Side-chain swaps in a minibinder against a BC1872 family protein

The starting design is a 68-residue minibinder that rests a helix and its first strand against the strands of its target, a BC1872 family protein from Paraliobacillus ryukyuensis. Every structure and outcome here comes from computer prediction, with nothing measured in a lab.

Target: MNQREIDRLVATEILGFTEHKSEVGTTAFLIDEPNDRTYFFLGDDREFSPSERIEDAWTVVDKLQEMKYQVQISTHGGTYEVECARYEDVCYFSQEERTVQLAICKIALEVAGFEESE

Starting design: GEPFRLKLKYFRNGGELWVAVRVYDKNGNLLFVFRRKVSEILKKFEYTANTLFQVRRIIRAEVARALQ

Co-folded model of the target and the binder:
Amino acid sequence: MNQREIDRLVATEILGFTEHKSEVGTTAFLIDEPNDRTYFFLGDDREFSPSERIEDAWTVVDKLQEMKYQVQISTHGGTYEVECARYEDVCYFSQEERTVQLAICKIALEVAGFEESE
Amino acid sequence: GEPFRLKLKYFRNGGELWVAVRVYDKNGNLLFVFRRKVSEILKKFEYTANTLFQVRRIIRAEVARALQ
């Protein structure tokens, strides 16, 4: 799964954004606010890139906290380790990546039910 | 980086919380698997998300020693 697909899945499956094609063919996302439409793009301008931009990855962390997960981020042997857990239903996930952004995105995808092949 | 990676899964069995551990080398090859009662690792029976994070640290240290 490449980073562009990761960003798209995080946007749709974790953040609940609706995918749209813009009038010029770029992919845009609508925040689900039917009376006040807001758009952002994954395309070449990379307005939302949680796998690369830490500020975008943090919106994913905030969403996990809204879902009642505790999130722990640590460094370990030159990598970033991200864990999340919700004890009530004994959910626990972890990821180790060279960037914290990628680890955050992959852990969110595990929460959404996407299987890790590693 | 670390010479190994861990994957943990928690499950309940027999009224106890257990952790299943898979240990991989840096290339992603599975080295070994084992299961342990969380109560034996933490020496207590009250758990939160934070204690599950602590289990990972304890297991990592034990595996590191075993692979030396």

On the binder's helix, Phe53 lies in a broad target patch running from Gln70 to Tyr92, while Arg56, Arg57 and Arg60 meet an acidic area around the target's Glu81. Each design makes swaps in the incumbent, the best binder so far.

How does Glu2Lys + Leu17Met + Phe53Val compare with the start? Predicted binding is far weaker. The design has no reliable placement, so only the old contacts offer clues. Binder Phe53 touches the target's Gln70, Gln72, Glu83, Cys84, Ala85 and Tyr92, and valine is probably too small to cover them, though the other swaps may contribute.

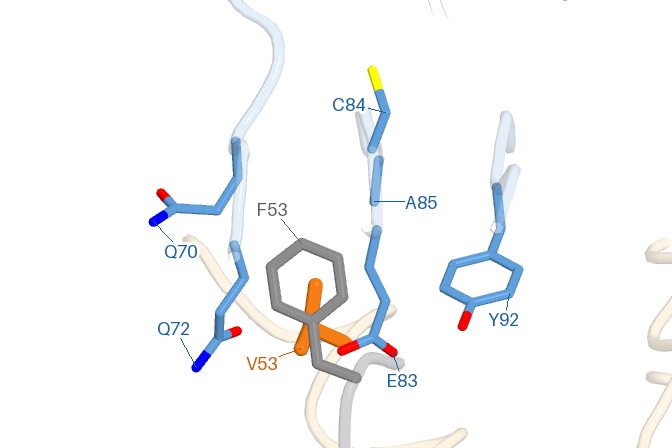
Phe53Val is shown with the old side chain gray, the new one orange, and target residues including Gln70, Glu83 and Tyr92 blue. Here and below, any dashes link polar atoms that lie close in one sampled model; the description keeps to bonds found in a majority of the models.

What does Glu2Ser + Leu52Ile + Arg60Leu do? It underperforms the start by a wide margin in silico, and its position is uncertain. Binder Glu2 and Arg60 both hydrogen-bond to target His76, and Leu52 leans on target Tyr87. Leucine at 60 can supply neither that hydrogen bond nor the salt bridge to target Glu81, which may be part of the cost.

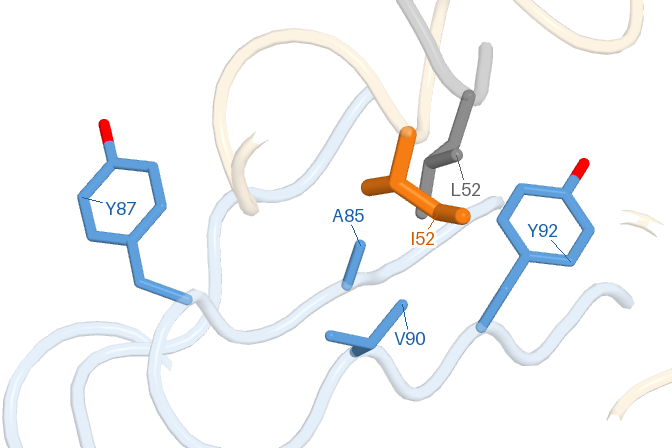
Leu52Ile appears beside target Ala85, Tyr87, Val90 and Tyr92.

How does Lys7Pro + Tyr10Trp fare? Predicted affinity decreases sharply, and no dependable complex emerges. Binder Lys7 bonds to the backbone of target Ser94 and pairs with target Glu110. Proline lacks the charge and tends to disrupt strands, while tryptophan may fit poorly where Tyr10 meets the target's Val90 and Tyr92.

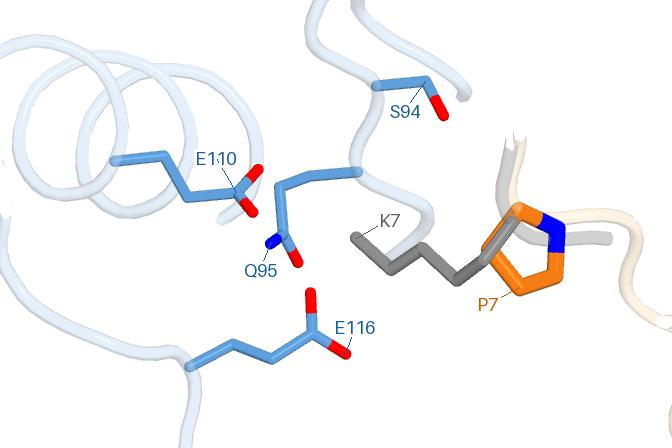
Lys7Pro is drawn with target Ser94, Gln95, Glu110 and Glu116.

What follows from Glu2Leu + Phe11Tyr? Predicted binding is stronger, and this design becomes the incumbent. Binder Leu2 rests on target His76 without glutamate's hydrogen bond, and neighboring Gly1 gains a backbone bond to that histidine, although binder Arg5 and Arg56 lose their salt bridges to target Glu96. Removing a negative charge near an acidic surface may help. Position 11 makes no lasting contact either way, but its contribution cannot be excluded.

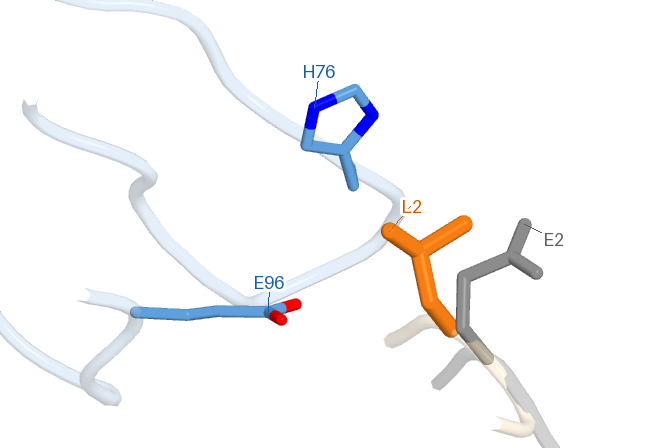
Glu2Leu is shown with target His76 and Glu96.

What happens with Leu52His + Arg56Gly? The pair is predicted to be strongly deleterious, leaving the binding mode unresolved. In the incumbent, Arg56 lies against the target's Glu81 and Glu83 and hydrogen-bonds to its Tyr92 and Ser94. Glycine removes that side chain and may loosen the helix, while histidine offers target Tyr87 a more polar partner.

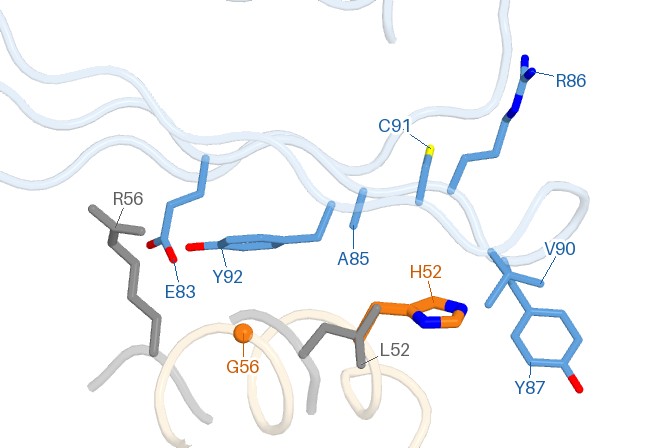
Leu52His + Arg56Gly appears with target residues including Glu83, Tyr87 and Tyr92.

Where does Arg12Gln + Arg56Asn stand? Its predicted affinity is lower than the incumbent's. Binder Gln12 loses arginine's hydrogen bond to target Tyr87. Binder Asn56 hydrogen-bonds to target Glu81 and Glu83 but cannot form a salt bridge, and the binder's first two residues let go of target His76 and Gly77. New contacts, including a salt bridge from binder Arg60 to target Glu96, apparently do not compensate.

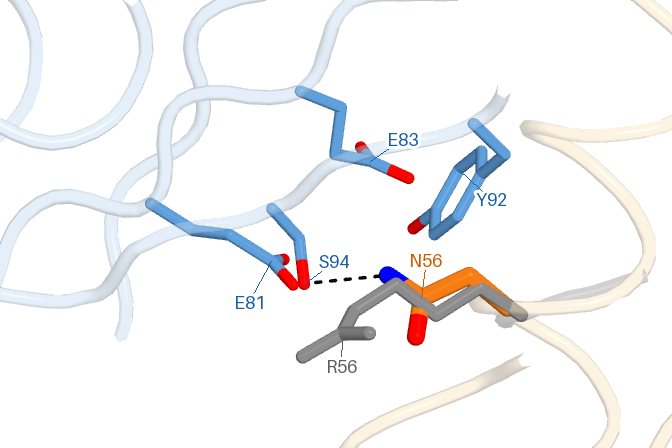
Arg56Asn is drawn among target Glu81, Glu83, Tyr92 and Ser94.

What is the effect of Gly1Ala + Arg5Gln + Leu8Glu? Predicted binding is much weaker. The binder's first residue loses its backbone bonds to target His76 and Gly77, Gln5 only grazes target Glu96, and Glu8 scarcely reaches target Tyr92, where leucine sat. Binder Lys7 also loses its salt bridge. The tip and first strand seem to loosen together, despite added packing on target Val90.

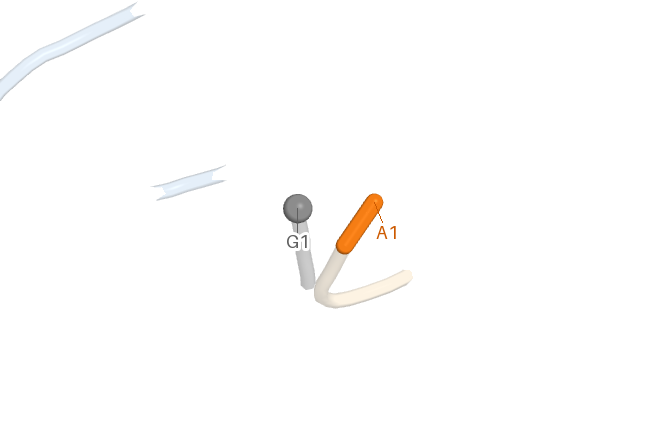
Gly1Ala is shown with the old binder laid onto the new pose and no target residue near enough to draw.

How does Tyr47Glu + Phe53Gln compare? It falls far below the incumbent in predicted affinity, with no trustworthy placement. The binder gives up one ring against target Tyr87 and another on the central patch. Flexible polar side chains probably replace that packing poorly.

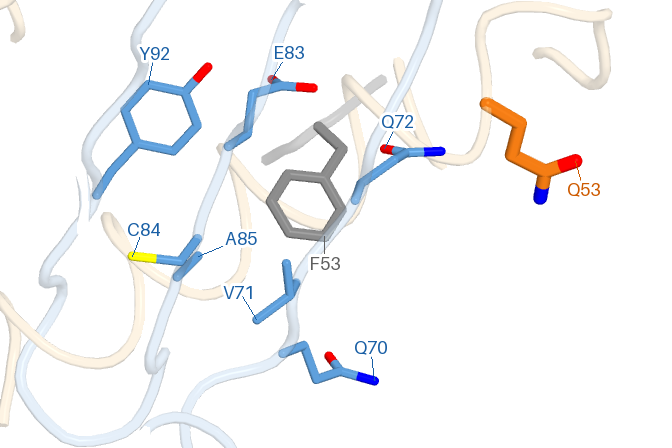
Phe53Gln, laid onto the earlier design's pose, is shown near target Gln70, Gln72, Glu83 and Tyr92.

What comes of Tyr47Met + Thr48Tyr + Arg57Met? The design underperforms heavily in silico, and its contacts cannot be assigned. Binder Arg57 hydrogen-bonds to target Ser74 and bridges to target Glu81 and Glu83, a role that uncharged methionine cannot fill. The two loop swaps near target Tyr87 may add to the loss.

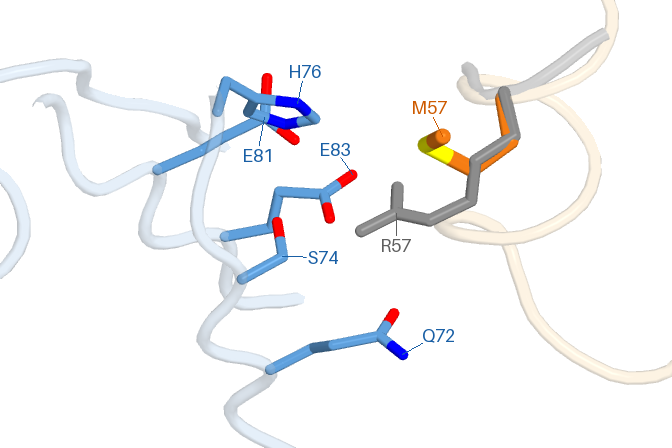
Arg57Met, overlaid on the earlier design's pose, appears with target Gln72, Ser74, His76, Glu81 and Glu83.

How does Leu2Asn + Ala49Leu perform? Predicted affinity is far lower, and the binder's position is unclear. Its Ala49 tucks a methyl group against target Gln70 and Ala85, where leucine may not fit. The binder also gives up the leucine that rests on target His76, so the cause remains open.

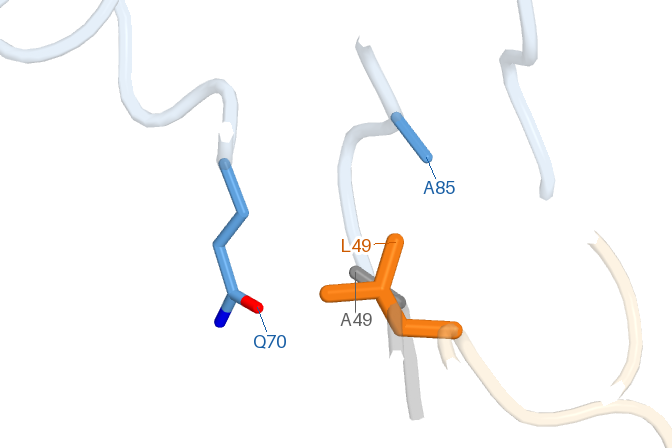
Ala49Leu is shown beside target Gln70 and Ala85.

What about Tyr10Lys + Ala49Ser? These swaps are predicted to be highly deleterious and yield no credible arrangement. Lysine removes the binder's ring from target Val90 and Tyr92. Serine is small, but its hydroxyl may be costly to bury in alanine's place.

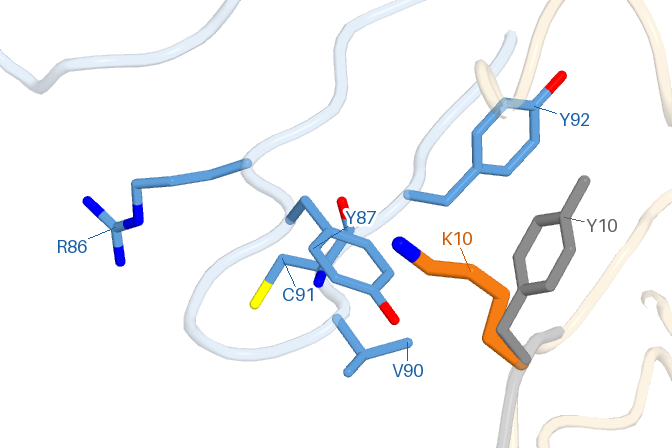
Tyr10Lys, laid onto the earlier design's pose, is drawn with target residues including Val90 and Tyr92.

What does Leu2Ser + Ala49Phe bring? Predicted binding is much weaker, again without a well-defined complex. A phenyl ring could crowd target Gln70 and Ala85, and serine offers target His76 less nonpolar surface than leucine does.

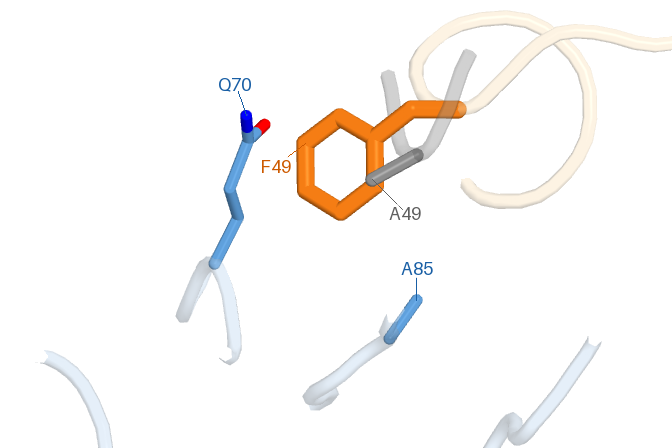
Ala49Phe appears with target Gln70 and Ala85.

How does Ala49Ser + Phe53Ser turn out? Predicted affinity decreases steeply, and the new contacts are unknown. These binder positions lie a helical turn apart, and both originally touch target Gln70 and Ala85. Two serines probably strip that shared patch of its nonpolar cover.

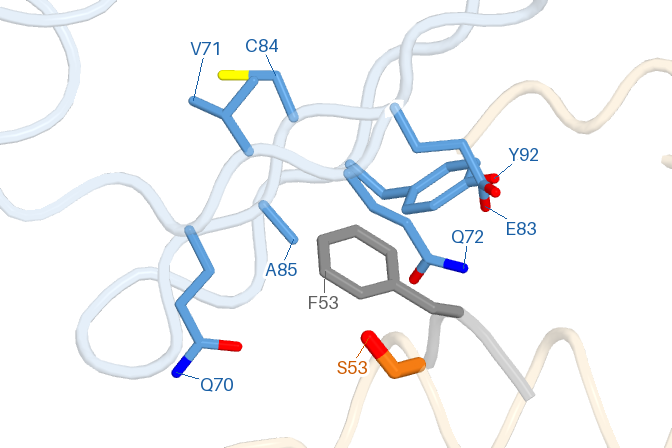
Phe53Ser is shown among target residues including Gln70, Ala85 and Tyr92.

What results from Arg5Lys + Tyr47Phe + Arg57Lys? The design greatly underperforms in silico. Binder Phe47 still rests on target Tyr87, but Lys5 only brushes target Glu96, and Lys7 loses its bond to target Ser94. Binder Lys57 merely skims the target's Gln72, giving up Ser74, Glu81 and Glu83. Since charge is conserved, arginine's reach and forked hydrogen-bonding group may be what matters.

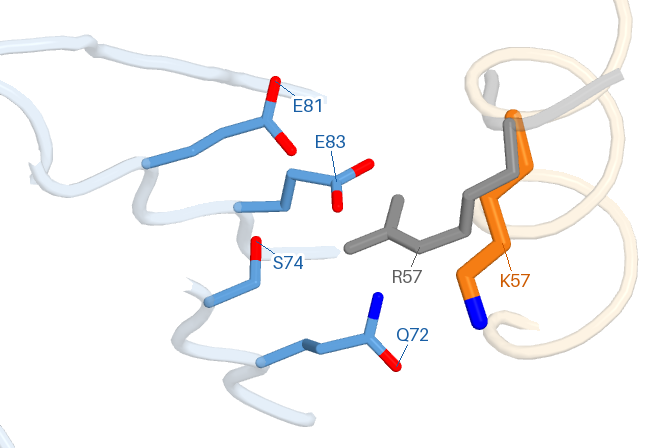
Arg57Lys is drawn with target Gln72, Ser74, Glu81 and Glu83.

How does Arg12Lys + Leu52Phe fare? Predicted affinity increases, and both swaps enter the incumbent. Where binder Leu52 rested on Tyr87 alone, Phe52 spans the target's Ala85, Tyr87, Val90 and Tyr92. Binder position 12 trades its hydrogen bond to target Tyr87 for packing on target Val90, which binder Tyr10 releases. The ring's wider coverage is a plausible explanation, though neither swap is tested alone.

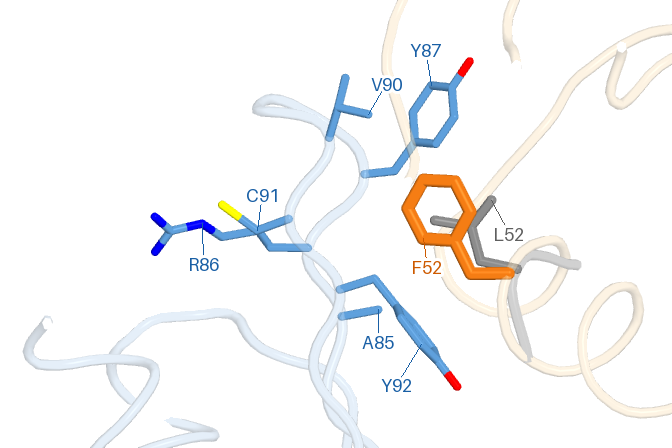
Leu52Phe appears with target residues including Ala85, Tyr87, Val90 and Tyr92.

What happens with Leu6Met + Lys12Arg + Phe45Lys? It outperforms the incumbent in silico and replaces it. Before and after, binder position 6 hardly reaches target Ser94, position 12 lies against target Val90, and position 45 has no persistent contact. The contacts do not explain this gain.

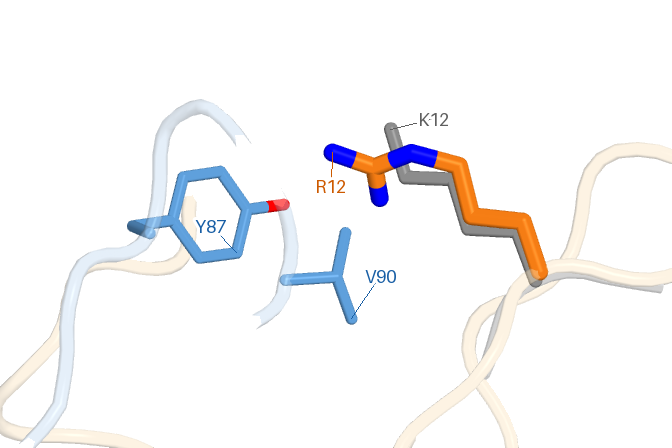
Lys12Arg is shown beside target Tyr87 and Val90.

That last design is the best overall, with far stronger predicted binding than the start and a confidently modelled interface. It carries Glu2Leu + Leu6Met + Phe11Tyr + Phe45Lys + Leu52Phe, with position 12 back at arginine.

Final design: GLPFRMKLKYYRNGGELWVAVRVYDKNGNLLFVFRRKVSEILKKKEYTANTFFQVRRIIRAEVARALQ

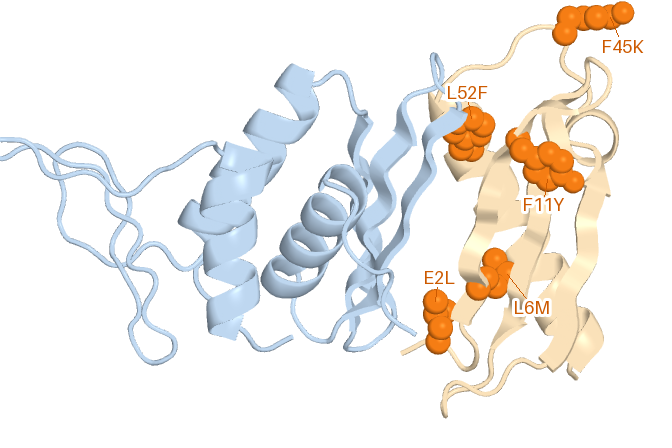
The whole final complex shows the target in pale blue and the binder in pale orange, with side chains that differ from the start as orange spheres.

Because the swaps always come in groups, preferences at single positions are inferences. The predictions favor a binder helix with a small Ala49 and aromatic Phe52 and Phe53, together covering the target around Gln70, Ala85, Tyr87 and Tyr92. Further along, they favor arginines at 56, 57 and 60, all paired with target Glu81, with Arg57 also bridging to target Glu83.

Around that helix, the favored binder keeps Gly1 and a nonpolar Leu2 at target His76, Arg5 at target Glu96, and Lys7 at the backbone of target Ser94. Its Leu8 and Tyr10 cover target Tyr92, Arg12 rests on target Val90, and Tyr47 meets target Tyr87. The predictions argue against bulk or polarity at 49, a smaller or polar side chain at 53, proline in the first strand, charges at 8 or 10, and replacing the helix's interface arginines, even with lysine at 57.